Mutations in a minibinder directed at an ArsR-type helix-turn-helix protein

The target was an HTH arsR-type domain-containing protein from unclassified Candidatus Omnitrophota, and its sequence may represent a single domain. The site was largely helical, combining aromatic and aliphatic side chains with polar and charged ones from both ends of the chain.

Target sequence: MEESCINFFRALSDITRQEILELLAEHERCVNELCREFENMTQPTISHHLQILKRCDLVRTHRKGKMIYYSINKKVLRNGFEGFIARFDIEILE

Starting sequence of the 90-residue binder: EEEEEEEDIDDEELDKILDKLSDEELIDLLIEEIKELQKKGLKKGSKKIIKKIIKIALKLLKRLKGNIKKYIRILAYISPALISFSIIAQ

Modelled complex:
Amino acid sequence: MEESCINFFRALSDITRQEILELLAEHERCVNELCREFENMTQPTISHHLQILKRCDLVRTHRKGKMIYYSINKKVLRNGFEGFIARFDIEILE
Amino acid sequence: EEEEEEEDIDDEELDKILDKLSDEELIDLLIEEIKELQKKGLKKGSKKIIKKIIKIALKLLKRLKGNIKKYIRILAYISPALISFSIIAQ
């Protein structure tokens, strides 16, 4: 439980993953479409970052034909910070 | 003078000040507080700075719910500080 809060912020603590999420905020994309936005980054590298994001539920997947598309999970993104506050009993909301 | 009491006493006043700031001013203040946290390190006094960072972030993120890209940027920016705080709060 405490570990999943930390993993949420660790998933966000990478410039590539931040940029991936910003691109997915526009619309869903597959790995090939994401790779076009990054200089000198291979598909296995992008897939690795997507796996980290998927493990934290920050992205969701669905299949369109033979391609797997990723979309941002806005609920998890918004709830992660609030979950951190509640877990650590920070008296900020008062 | 104790550094902790003055910051706690001004919680309601801090809210009023933060509510008047623009998004850009809140971002600038957030950057300043994170730099201050980095200078002081993870000590007892750091808890007050982290509380301030969280207050600023709460105000900013509530305003940015309609701007997912900026929301992501702010969350990403504060994440290292929150990870560090999680480690010392155990």

All structures and binding effects were computed, not measured. Each trial was built on and compared with the best design so far, called the reference. Residues belong to the binder unless labelled as the target's.

1. Ser86 to Gly removed a loop side chain that rested against target Ile6 and Phe88. The predicted effect on binding was destabilizing. Glycine only grazed target Met1 and Ile6, so lost packing, perhaps with a more flexible loop, was the likely cause. Ser86 was retained.

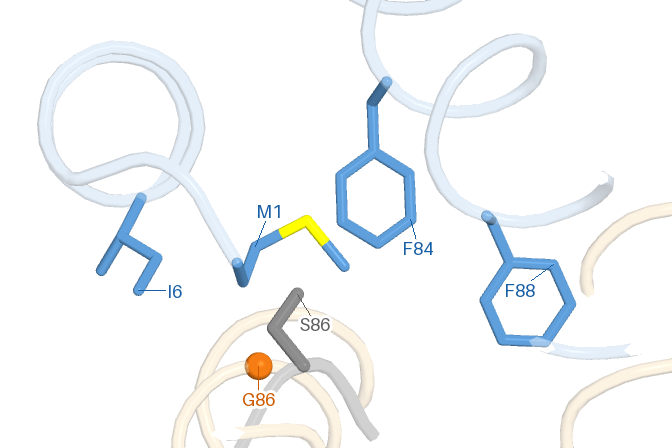
Ser86 to Gly, with the old side chain in gray, the new residue in orange and target Met1, Ile6, Phe84 and Phe88 in blue. Dashes in these pictures mark polar contacts in a single prediction; the text goes by what most predictions agree on, which may be fewer bonds.

2. Leu82 to Ala shortened a helix 4 residue that touched target Phe9, Phe81 and Phe84. According to the structural model, binding decreased. Alanine still met target Phe9 and Phe84 but no longer reached Phe81, and probably left this aromatic cluster underfilled. The reference stood.

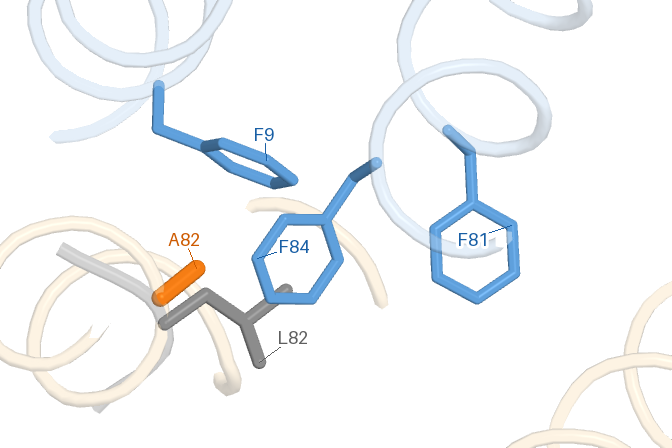
Leu82 to Ala beside target Phe9, Phe81 and Phe84.

3. Ile72 to Val was combined with Leu82 to Asn. Ile72, in helix 4, lay against target Leu21, Glu22, Ile72 and Leu77, while Leu82 faced the aromatic cluster. The variant was predicted to be a far poorer binder and was discarded. It could not be placed reliably on the target. A polar amide among phenylalanines was a plausible cause, but this trial did not separate the mutations.

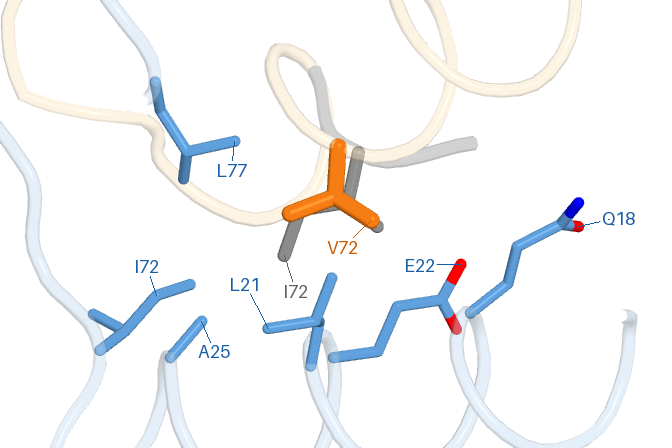
Ile72 to Val with target Gln18, Leu21, Glu22, Ala25, Ile72 and Leu77.

4. Pro80 to Arg replaced a helix 4 residue in marginal contact with target Ser13. The computed effect on binding was stabilizing. Arginine lay against target Ser13 and formed hydrogen bonds to its backbone and to target Gln18. Its reach and donor groups probably suited this polar patch, and removing proline may also have steadied the helix. Arg80 entered the reference.

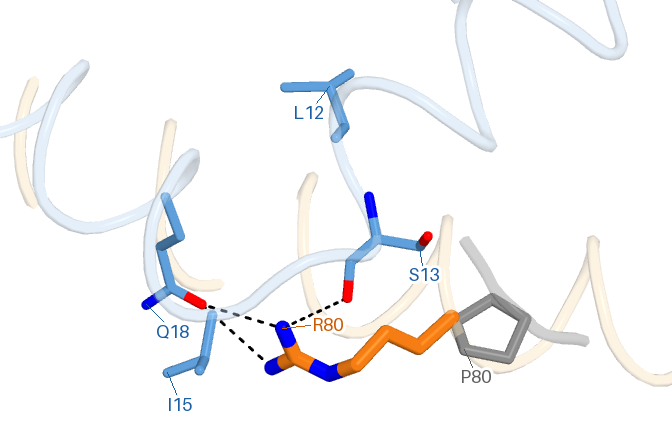
Pro80 to Arg near target Leu12, Ser13, Ile15 and Gln18.

5. Leu75 to Tyr and Arg80 to Gln were made together in helix 4. Leu75 touched target Leu12, Leu77 and Phe81, and Arg80 bonded to target Ser13 and Gln18. Modelled binding fell sharply, and neither mutation was kept. Tyrosine added hydrogen bonds to the target backbone at Leu77, Arg78 and Phe81, but glutamine scarcely reached arginine's partners, and Tyr71 lost its bond to target Arg78. Crowding by the ring, the missing bonds or both may have been responsible.

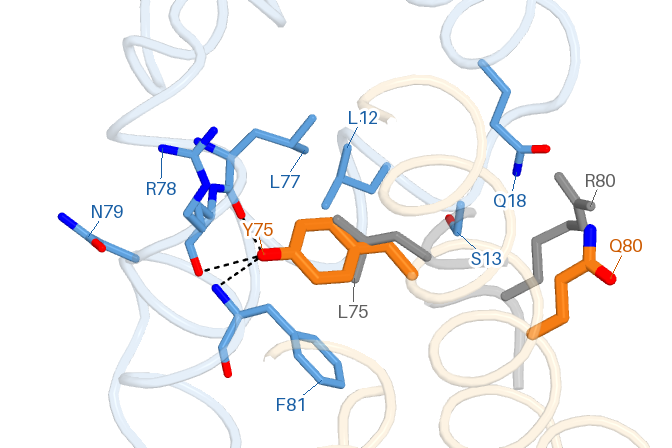
Leu75 to Tyr and Arg80 to Gln among target Leu12, Ser13, Gln18, Leu77, Arg78 and Phe81.

6. Ile87 to Glu put a charge at a loop position with no persistent target contact. Against the reference, this was predicted to give a poorer binder. Glutamate found no stable partner either, and Tyr71 lost its hydrogen bond to the backbone of target Arg78. Local contacts did not explain the result. Ile87 stayed.

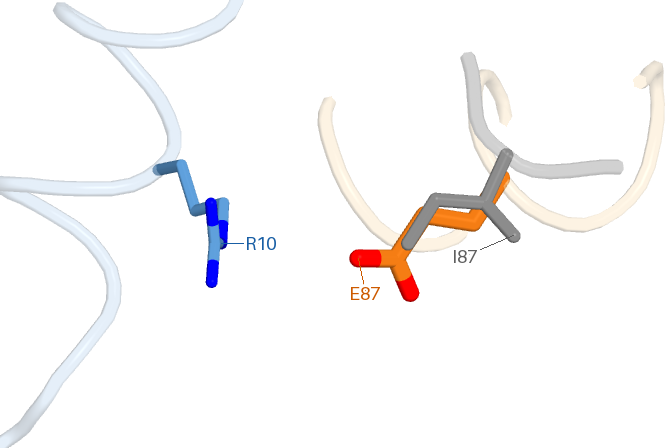
Ile87 to Glu, shown with target Arg10.

7. Leu61 to Val altered a helix 3 residue that leaned on target Phe81. The mutation was computed to destabilize binding and was dropped. Valine kept that contact, but neighbouring Leu58 lost its own with the same ring. Despite new contacts elsewhere, a shorter, beta-branched residue probably supported the helix and its packing less well.

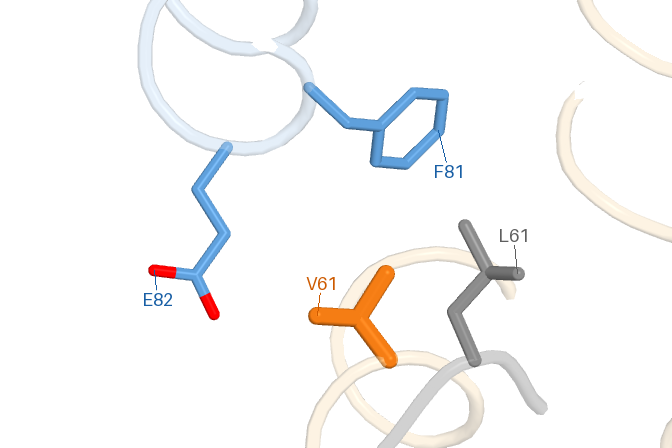
Leu61 to Val beside target Phe81 and Glu82.

8. Lys51 to Val changed a helix 3 residue that made no lasting contact with the target. According to the structural model, binding was essentially unaffected. Valine only brushed target Ile92, which suggested a peripheral position. The reference kept Lys51.

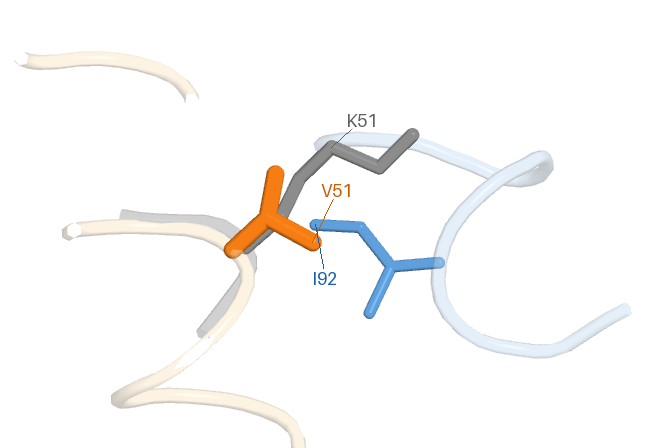
Lys51 to Val, shown with target Ile92.

9. Ala76 to Thr and Leu82 to Tyr enlarged two helix 4 residues, which in the reference touched target Gln18 and Phe9, respectively. A much poorer binder was predicted, and the pair was rejected. No dependable bound arrangement emerged. Either larger side chain might have crowded the interface, but their effects could not be distinguished.

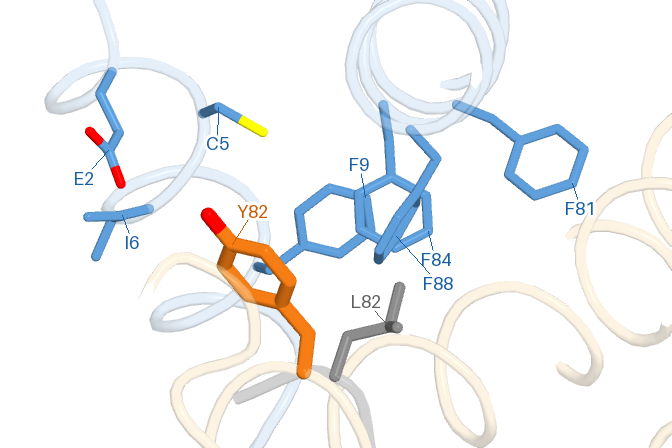
Leu82 to Tyr with target Cys5, Ile6, Phe9, Phe81, Phe84 and Phe88.

10. Ile72 to Val was made alone, at the contact with target Leu21, Glu22, Ile72 and Leu77. The predicted effect on binding was about neutral, and the reference was unchanged. Valine kept all of these partners except target Ile72. This tolerance pointed to Asn82 as the main liability in trial 3, although that variant had also lacked Arg80.

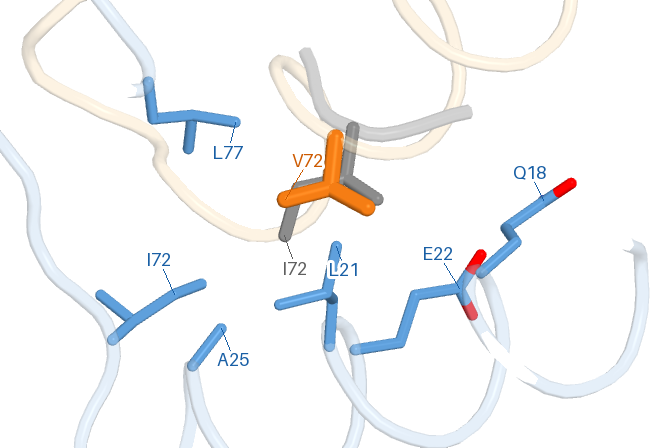
Ile72 to Val near target Gln18, Leu21, Glu22, Ala25, Ile72 and Leu77.

11. Ile72 to Met placed a longer, unbranched side chain at the same largely hydrophobic patch. Modelled binding decreased greatly, so isoleucine remained. The binder's position on the target became too uncertain to assign contacts. Since valine had been tolerated, the patch appeared to require a compact, branched shape as well as hydrophobicity.

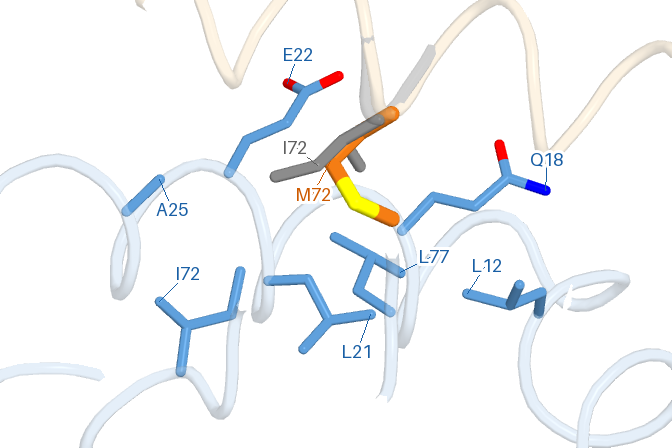
Ile72 to Met with target Leu12, Gln18, Leu21, Glu22, Ala25, Ile72 and Leu77.

12. Leu58 to His exchanged a helix 3 residue lying against target Phe81 and Glu82. Against the reference, it was predicted to give a better binder. Histidine preserved both contacts, reached target Ile85 and formed a hydrogen bond to target Glu82. A ring able both to pack and to donate a hydrogen bond probably suited this boundary between nonpolar and acidic surface. His58 was carried forward.

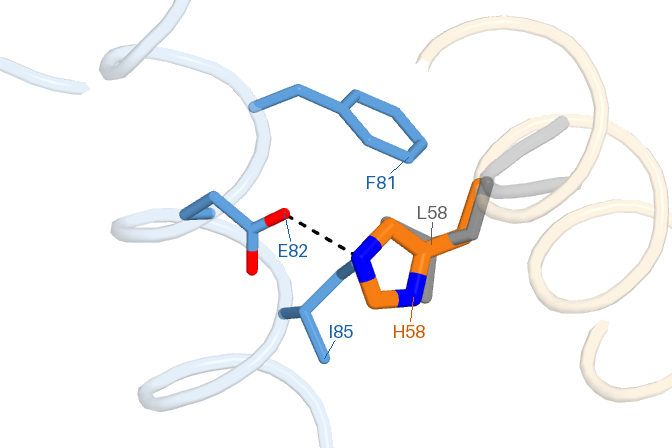
Leu58 to His beside target Phe81, Glu82 and Ile85.

13. Ala57 to Trp was paired with His58 to Tyr in helix 3. Ala57 touched target Phe81, and His58 engaged target Phe81, Glu82 and Ile85. The computed effect on binding was strongly destabilizing. Tryptophan still met target Phe81, but tyrosine kept only target Glu82, without the hydrogen bond. Leu61 also left target Phe81, and the Lys65 backbone lost its bond to target Arg78. The combined bulk may have displaced the helix. Neither mutation was adopted.

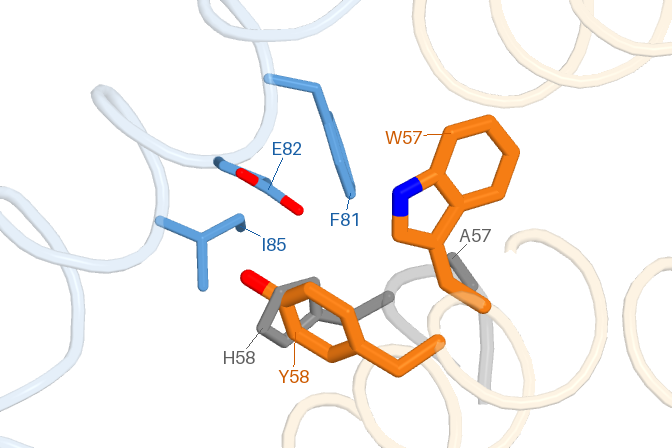
Ala57 to Trp and His58 to Tyr with target Phe81, Glu82 and Ile85.

14. Tyr71 to Gln removed a helix 4 aromatic residue that lay along target Leu77 and Arg78 and hydrogen-bonded to their backbone. According to the structural model, binding dropped steeply. Glutamine made only glancing contact with target Leu77, and the bond between Lys65 and target Arg78 also disappeared. The amide apparently could not replace the ring's surface or the hydroxyl's reach. Tyr71 was retained.

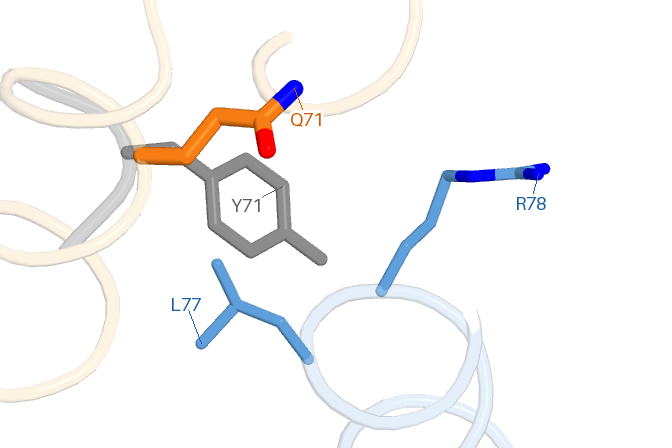
Tyr71 to Gln beside target Leu77 and Arg78.

15. Ile54 to Val trimmed a helix 3 residue in contact with target Phe84 and Phe88. The variant was predicted to be a far poorer binder and was set aside. Valine touched target Ile85 instead of either ring, and His58 lost contact with target Phe81. The shorter side chain probably could not span the gap to the aromatic pair.

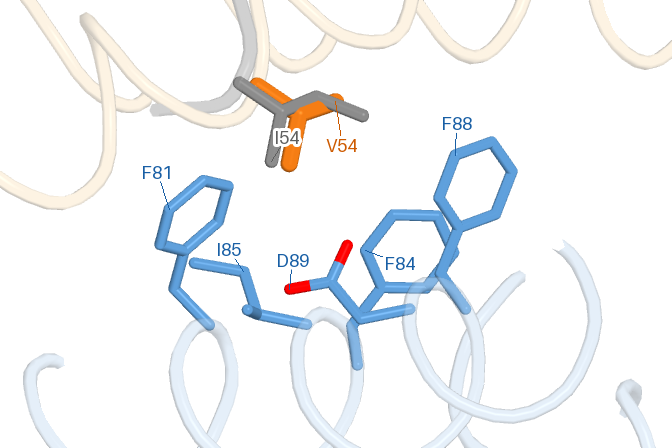
Ile54 to Val among target Phe81, Phe84, Ile85, Phe88 and Asp89.

16. Ile54 to Leu was combined with Arg73 to Ile. Ile54 touched target Phe84 and Phe88, while Arg73, in helix 4, rested on target Glu22. The pair was predicted to stabilize binding and entered the reference. Leucine held both rings and added target Ile85, and Ile73 kept the contact with target Glu22. Fuller packing at position 54 was a plausible reason, but neither mutation was tested alone.

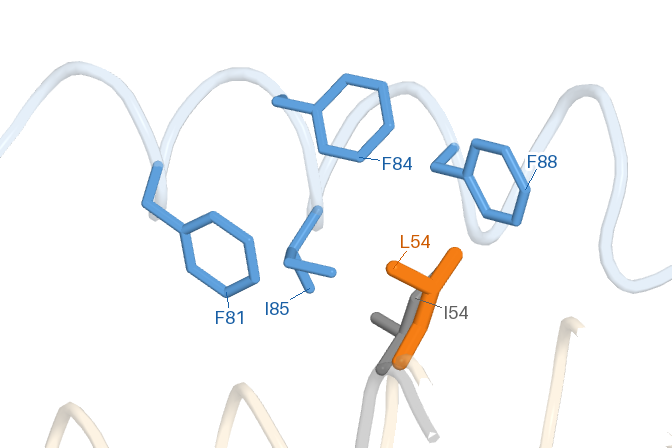
Ile54 to Leu among target Phe81, Phe84, Ile85 and Phe88.

The best design carried Ile54 to Leu, Leu58 to His, Arg73 to Ile and Pro80 to Arg. It was predicted to bind far better than the starting design, and its interface was modelled with confidence.

Final sequence: EEEEEEEDIDDEELDKILDKLSDEELIDLLIEEIKELQKKGLKKGSKKIIKKILKIAHKLLKRLKGNIKKYIIILAYISRALISFSIIAQ

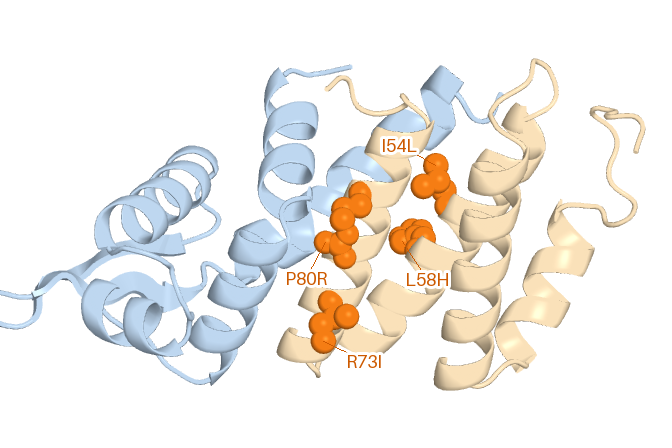
The whole final complex, with the target in pale blue, the binder in pale orange and side chains that differ from the start as orange spheres.

Overall, the predictions favored closely fitted hydrophobic side chains on helices 3 and 4. Leu54, Leu61, Leu75 and Leu82 covered the region around target Phe9, Phe81, Phe84 and Phe88, while position 72 accepted isoleucine or valine against target Leu21 and Leu77. Around this core, they favored residues that both packed and formed hydrogen bonds: His58 at target Glu82, Tyr71 at the backbone of target Arg78, and Arg80 at target Ser13 and Gln18.

The predictions disfavored shorter side chains at positions 54, 61 and 82, glutamine at 71, methionine at 72, glycine at 86 and glutamate at 87. Larger residues at 57, 58, 75, 76 and 82 also warranted caution, although Trp57, Tyr58, Tyr75, Thr76 and Tyr82 were each tested only in double mutants.